# Nanobody interface with a clostridial peptidase C39-like protein

The target was a peptidase C39-like domain-containing protein from Clostridia.

Target sequence: MILALAAVARNISIAAADKNDWGDDMNKIIEIPFPIPFYTQRVTEASWEKDGFSDFEEGLNWEMRGCGIASLRMILDAFLQQEGKPACEGQGEMIHKGLLQEAYKPGVGWIHQGLAKMAAEYGLLGIAHREKNAQDIAMEILEGRPCIISISPRFAGGKLDENGNPYGKGGHLVVAYGCEVDGEGKPLAFLVHHPSCFLEYNWPAHWASLAEVEASFSGNYIVFEKAEK

Starting nanobody, numbered sequentially along the chain: EVQLVESGGGLVQPGGSLRLSCAASGFTSSDYFDSWVRQAPGKGLEWIGRISDSGDTRYNPSLQSLVTISRDNSKNTLYLQMNSLRAEDTATYYCARIWADDPGMEYWGQGTTVTVSS

Predicted structure:
């Protein structure tokens, strides 16, 4: 059992290199090969000032709209850390930057291409995609690109609310950075950082099944990679 | 079509209480936060607080002792209870529904006016 866990952890990096060595019946875990930090959307009396909010009231007002910025910051800092560079700005300052760049629009929300363009300041190319599926997400991860994916919060798509109505797709932005695939490369599950303004729904390193992703995913994601010189 | 409709505004004497309602219709099921926001004459918008569909609340710290936000999910209606009203609470009160970070996520009602005057 202990050796099996070590083999699974090591297999994450090796599985990307060792396709087909063990036959088609082996499931494999593929993961972005560097750590991605987890950031909550939750604003507290201890956090608002260092996050760059003007006051605590601003932080309380904006935390529920912070999932795109939290997800962007997680990806930015993953790449910055790999380059030995300082972390990006806190949630409040990054929200202010997005507002100045018109990446957030009242009545619409965060514009995915707007969030993608904010990455350029940090040496990244961000690209927004639409009308994609779970296989497309898996292919991005296999090629070393972490994604911000648009899913129903808590992957609740298709589940019934207390009035018997099903939750829809999209509405929440999370970081996808790993997947489990079968011997044919079909995704079985995705590894995500699910940020939240609710403490209990901040889920670092959470595994969502393919069924949950298909029921919750809007078809919209943003991918990131280092920009060319 | 999605709608938010506020009601319950009017004239109230200082020290009085008032409950505002916001009826929501046309929305599909998804996680959301409903908010109350007010605008006093000649001033900017002031955020009062928010409530999720599951009842989790947060309030503007300067107002939290004066207001209570609640929700009746069976009627799809948001409430703002205000107590000990003062002249400075005279404002137009709006409800808004905010979905996280995808297009089409922020909806506002038309507002209801509260006047606190003797």
């Amino acid at each position: 059992m202990i050796l099996a866990l070590a083999a699974v952890a090591r297999n994450i990096s090796i599985a990307a290199a060792d396709k087909n060595d063990w036959g088609d019946d082996m499931n494999k875990i593929i993961e972005i090969p560097f750590p991605i930090p987890f950031y909550t959307q939750r604003v507290t009396e201890a956090s608002w000032e260092k996050d760059g909010f003007s006051d605590f009231e601003e932080g309380l007002n904006w935390e529920m709209r912070g999932c795109g910025i939290a997800s962007l910051r997680m990806i930015l800092d993953a790449f910055l850390q790999q380059e030995g560079k300082p972390a990006c700005e806190g949630q409040g300052e990054m929200i202010h930057k997005g507002l100045l760049q018109e990446a957030y629009k009242p009545g619409v929300g965060w514009i995915h291409q707007g969030l993608a363009k904010m990455a350029a300041e940090y040496g990244l190319l961000g690209i927004a995609h639409r009308e994609k599926n779970a296989q497309d997400i898996a292919m991005e991860i296999l090629e070393g690109r972490p994604c911000i994916i648009s899913i129903s919060p808590r992957f609740a798509g298709g589940k019934l609310d207390e009035n018997g109505n099903p939750y829809g797709k999209g509405g929440h932005l999370v970081v996808a950075y790993g997947c489990e695939v079968d011997g044919e490369g079909k995704p079985l599950a995705f590894l995500v950082h699910h940020p939240s303004c609710f403490l209990e729904y901040n889920w670092p390193a959470h595994w969502a099944s393919l069924a949950e992703v298909e029921a919750s995913f809007s078809g919209n994601y943003i991918v990131f990679e280092k920009a060319e010189k | 079509e999605v709608q938010l409709v506020e009601s319950g505004g009017g004239l109230v004497q200082p020290g009085g209480s008032l409950r505002l309602s916001c009826a929501a219709s046309g929305f599909t099921s998804s996680d959301y936060f409903d908010s109350w926001v007010r605008q006093a004459p000649g001033k900017g918008l002031e955020w009062i607080g928010r409530i999720s569909d599951s009842g989790d609340t947060r309030y503007n710290p300067s107002l939290q002792s004066l207001v209570t936000i609640s929700r009746d999910n069976s009627k799809n209606t948001l409430y703002l209870q205000m107590n000990s009203l003062r002249a400075e609470d005279t404002a137009t009160y709006y409800c808004a529904r905010i979905w996280a970070d995808d297009p089409g996520m922020e909806y506002w009602g038309q507002g209801t006016t509260v006047t606190v005057s003797s």

All structures and binding outcomes here were computed predictions, and none was measured experimentally.

## The CDR1 and CDR3 loops

Phe33Ile + Asp101Ile was predicted to be tolerated, ranking about level with the starting nanobody. In CDR1, the smaller Ile33 still lay against target Met64 and Phe198 but no longer reached Cys197. In CDR3, Ile101 gave up the aspartate's hydrogen bonds to target Trp110 and the Cys67 and Gly68 backbone, settling against Gly170 and Gly171. Neither swap was kept, so the starting design remained the parent sequence.

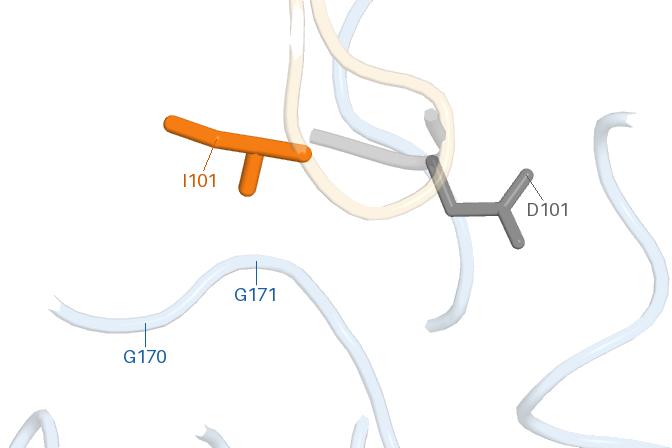
Asp101Ile beside target Gly170 and Gly171, with the old side chain in gray, the new one in orange and target residues in blue. Here and below, any dashes link polar atoms that lie close in one sampled model; only those that persist from model to model count as bonds in the text.

Asp31Asn ranked better and became the parent sequence. This CDR1 residue stayed against target Pro153 while trading a salt bridge with Arg154 for a hydrogen bond to Ser152. Nearby, binder Ser30 gained a hydrogen bond to target Asp161 and contact with Tyr167. The neutral amide may have let the loop sit more favorably.

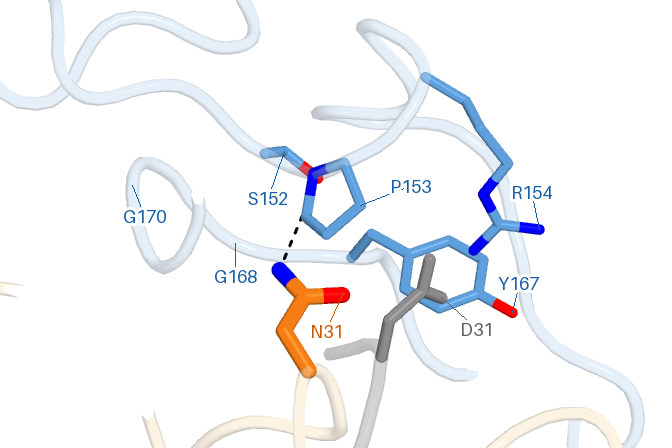
Asp31Asn with target Ser152, Pro153, Arg154 and Tyr167.

Ala100Phe + Asp101Thr was predicted to be advantageous, and both CDR3 swaps were carried forward. Ala100 had touched target Arg65, whereas Phe100 rested on Gly171. Thr101 only grazed target Lys169, losing the hydrogen bonds that Asp101 made in this parent to His112, Ser150 and the Gly171 backbone. Binder Asp102, however, gained bonds to target Ser150 and Ser218. That handover may have helped, but neither swap could be credited alone.

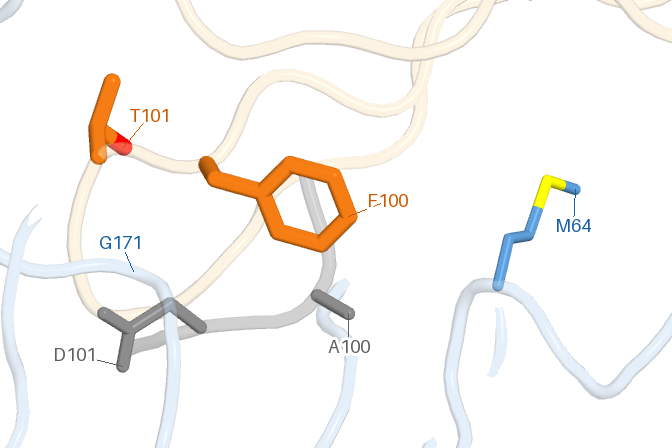
Ala100Phe + Asp101Thr with target Met64 and Gly171.

## CDR2 against target Phe198 and Glu63

The Asp56Val candidate ranked far worse and was dropped. Valine preserved the contact with target Phe198 and added Tyr201, a seemingly reasonable setting for a nonpolar group. Framework residues Trp47 and Asn60 lost packing against target Asn61 and Glu57, respectively, but other contacts appeared, leaving the size of the penalty unexplained.

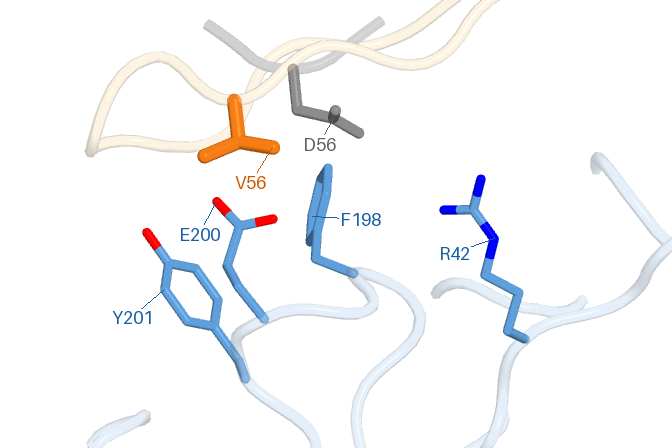
Asp56Val with target Arg42, Phe198, Glu200 and Tyr201.

Arg58Asn was predicted to be severely damaging. In the parent sequence, Arg58 formed a salt bridge with target Glu63 and a hydrogen bond to the Val43 backbone, despite the nearby positive charge of target Arg42. The variant could not be placed reliably on the target. Asparagine, shorter and uncharged, probably could not serve both partners, and Arg58 stayed.

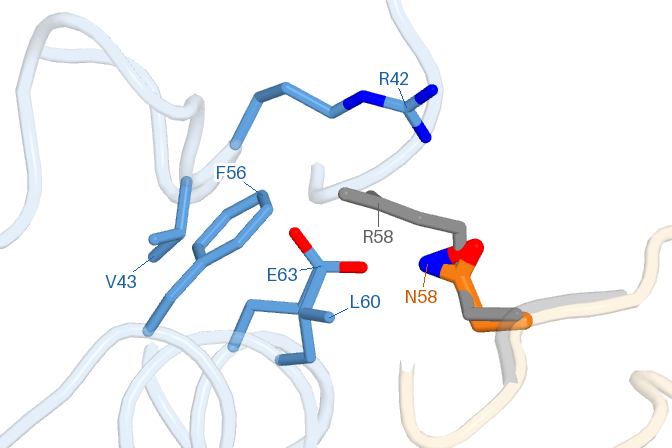
Arg58Asn with target Arg42, Val43, Leu60 and Glu63.

## CDR1 and the end of CDR3

Thr28His + Glu106Arg ranked much worse than the parent sequence and was set aside. Binder Thr28 had only brushed target Pro166, while Glu106 lay against target Gly107. The candidate yielded no dependable complex. Reversing the charge at 106 was the more drastic chemical change, but the pair did not reveal which swap was responsible.

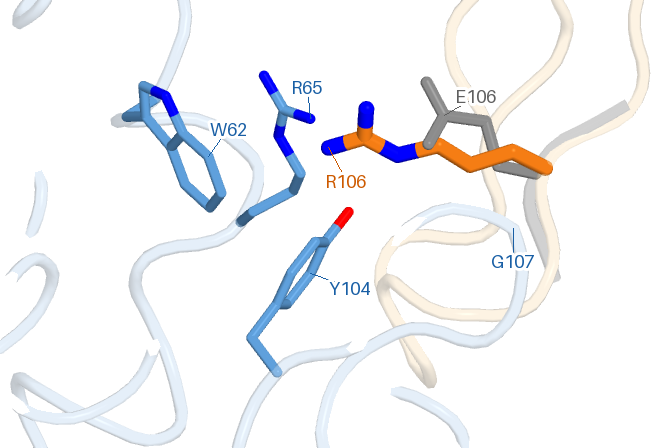
Glu106Arg with target Trp62, Arg65, Tyr104 and Gly107.

With Ser29Arg + Phe33Tyr, the nanobody ranked better, giving a new parent sequence. Ser29 had been marginal to the interface, and Arg29 found no consistent partner. Tyr33 preserved the aromatic packing against target Met64, Cys197 and Phe198. In CDR3, Phe100 shifted from target Gly171 to Arg65, and binder Gly104 gained a backbone hydrogen bond with target Val108. Contacts at the swapped positions changed too little to explain the improvement or assign it to either.

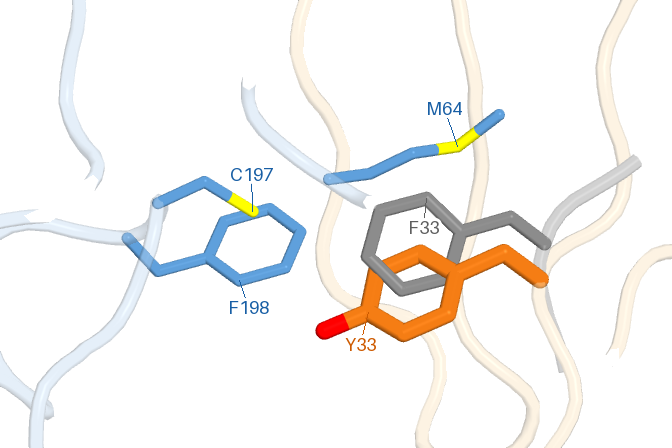
Phe33Tyr with target Met64, Cys197 and Phe198.

## Around target Met64, Phe198 and Ser150

Asp56Tyr was predicted to be highly damaging and was not retained. Asp56 had sat against target Phe198, close to the like charge of Glu200, so an uncharged aromatic might have seemed attractive. Instead, no reliable binding arrangement emerged. Together with the valine result, this suggested a preference for a small polar or acidic residue, although the contacts did not show why.

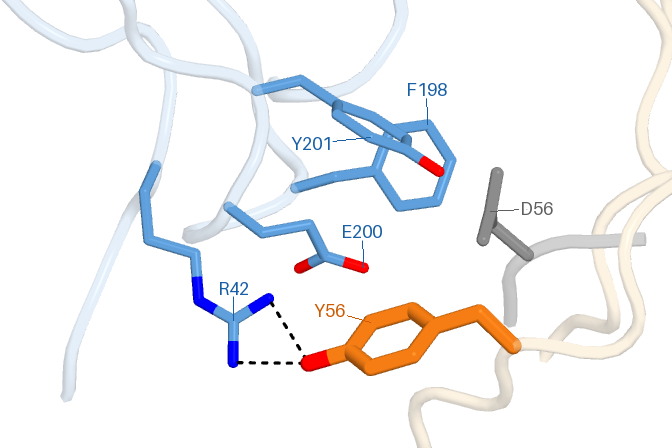
Asp56Tyr with target Arg42, Phe198, Glu200 and Tyr201.

Arg50Val + Asp102Tyr also ranked far worse, leaving the parent sequence unchanged. In CDR2, Arg50 had paired with target Glu63, bonded to the Leu60 backbone and leaned on Met64. In CDR3, Asp102 had hydrogen-bonded to target Ser150, Ser218 and Asn220. The candidate's placement was uncertain. Valine could not supply the salt bridge, and tyrosine was probably too bulky for the polar cluster, so either swap might have caused the decline.

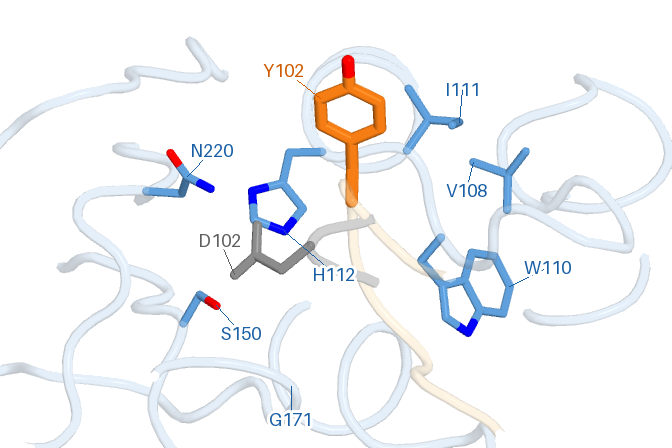
Asp102Tyr with target Trp110, His112, Ser150 and Asn220.

The single swap Tyr33Asn was predicted to be strongly damaging. Where the ring had covered target Met64, Cys197 and Phe198, asparagine made only glancing contact with Met64 and Phe198. Gains elsewhere, including a salt bridge from binder Asp53 to target Arg154, did not compensate. This patch apparently needed a sizable nonpolar surface, which phenylalanine, tyrosine and isoleucine all offered. Tyr33 was retained.

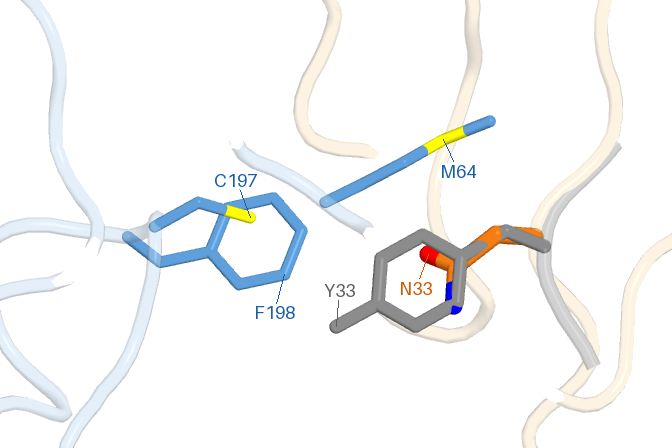
Tyr33Asn with target Met64, Cys197 and Phe198.

## CDR3 along target Gly171 and Val108

Thr101Gly ranked better and was carried forward. In the parent sequence, Thr101 had come to hydrogen-bond with target His112 and the Trp110 backbone while touching Gly171 and Leu173. Glycine kept only faint contact with Gly171. Elsewhere, binder Met105 gained a backbone hydrogen bond with target Gly107, and binder Ser52 reached target Met64. Glycine's backbone freedom may have helped the loop settle, outweighing the lost contacts.

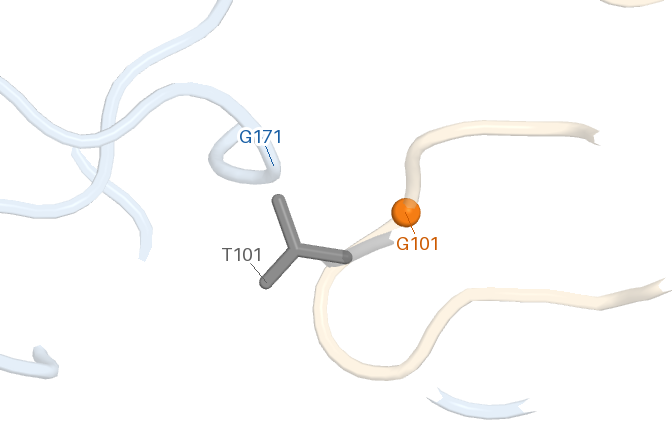
Thr101Gly beside target Gly171.

Arg58Ser + Gly104Pro ranked far worse and was discarded. No trustworthy complex was predicted. Serine removed the charge that had paired with target Glu63, while proline, rigid and lacking an amide hydrogen, may have disrupted the backbone bond between binder Gly104 and target Val108. Since replacing Arg58 alone had already been very costly, proline's share remained unknown.

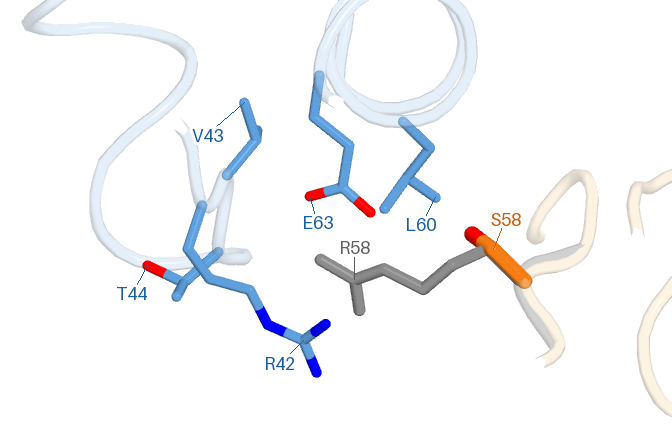
Arg58Ser with target Arg42, Val43, Leu60 and Glu63.

## Polar contacts at target Asp161, Glu63 and Asn220

Ser30Arg + Ser52Asp was predicted to be very damaging, and neither swap was adopted. Ser30 had hydrogen-bonded to target Asp161 and the backbone of Asn165 and Pro166. Arg30 formed a salt bridge with Asp161 and stayed against Tyr167, but lost both backbone bonds. In CDR2, Asp52 kept contact with target Phe198 and lost Met64. The penalty could have come from the disrupted CDR1 bonds, from a charge beside the nonpolar patch, or from both.

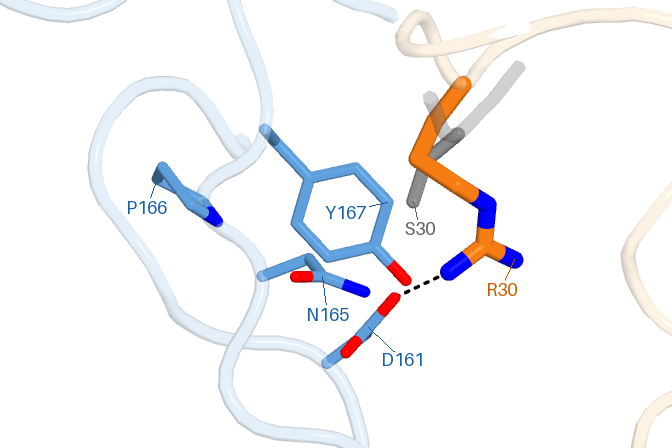
Ser30Arg with target Asp161, Asn165, Pro166 and Tyr167.

The Arg50His + Asp102Thr candidate ranked much worse than the parent sequence and was rejected. Its position on the target could not be established. Histidine probably lacked the reach and charge for Arg50's salt bridge to target Glu63, and threonine was unlikely to reproduce Asp102's bonds to target Ser150, Ser218 and Asn220. Again, the effects of these positions could not be separated.

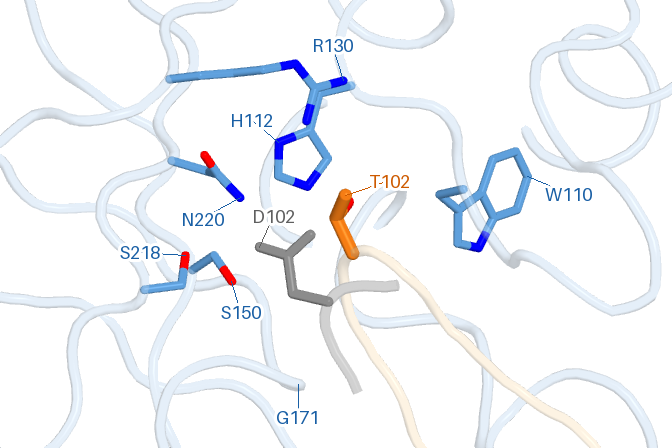
Asp102Thr with target His112, Ser150, Ser218 and Asn220.

## The whole interface

The best design overall carried Ser29Arg + Asp31Asn + Phe33Tyr + Ala100Phe + Asp101Gly. It ranked far better than the starting nanobody, and its interface was predicted with confidence.

Its sequence: EVQLVESGGGLVQPGGSLRLSCAASGFTRSNYYDSWVRQAPGKGLEWIGRISDSGDTRYNPSLQSLVTISRDNSKNTLYLQMNSLRAEDTATYYCARIWFGDPGMEYWGQGTTVTVSS

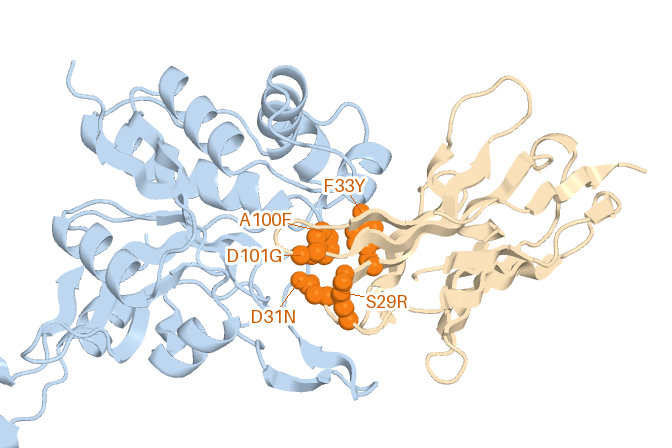
The whole complex, with the target in pale blue, the binder in pale orange and side chains that differ from the start as orange spheres.

The predictions favored a large, mostly nonpolar side chain at binder position 33, facing target Met64. In the best design, Tyr33 also hydrogen-bonded to target Arg65, and binder Phe100 lay against both of these target residues. In CDR2, they favored arginine at 58, reaching target Glu63 and Val43, and aspartate at 56 beside target Phe198. Neutral asparagine was preferred to aspartate at binder position 31, and glycine to threonine at 101.

Paired swaps gave less direct support for keeping binder Arg50 against target Glu63, Asp102 among target Ser150, Ser218 and Asn220, small serines at 30 and 52, and Gly104 and Glu106 along the target's Gly107–Val108 backbone. The clearest things to avoid, by these predictions, were a small polar residue at 33, a hydrophobic replacement at 56 and a short, uncharged side chain at 58.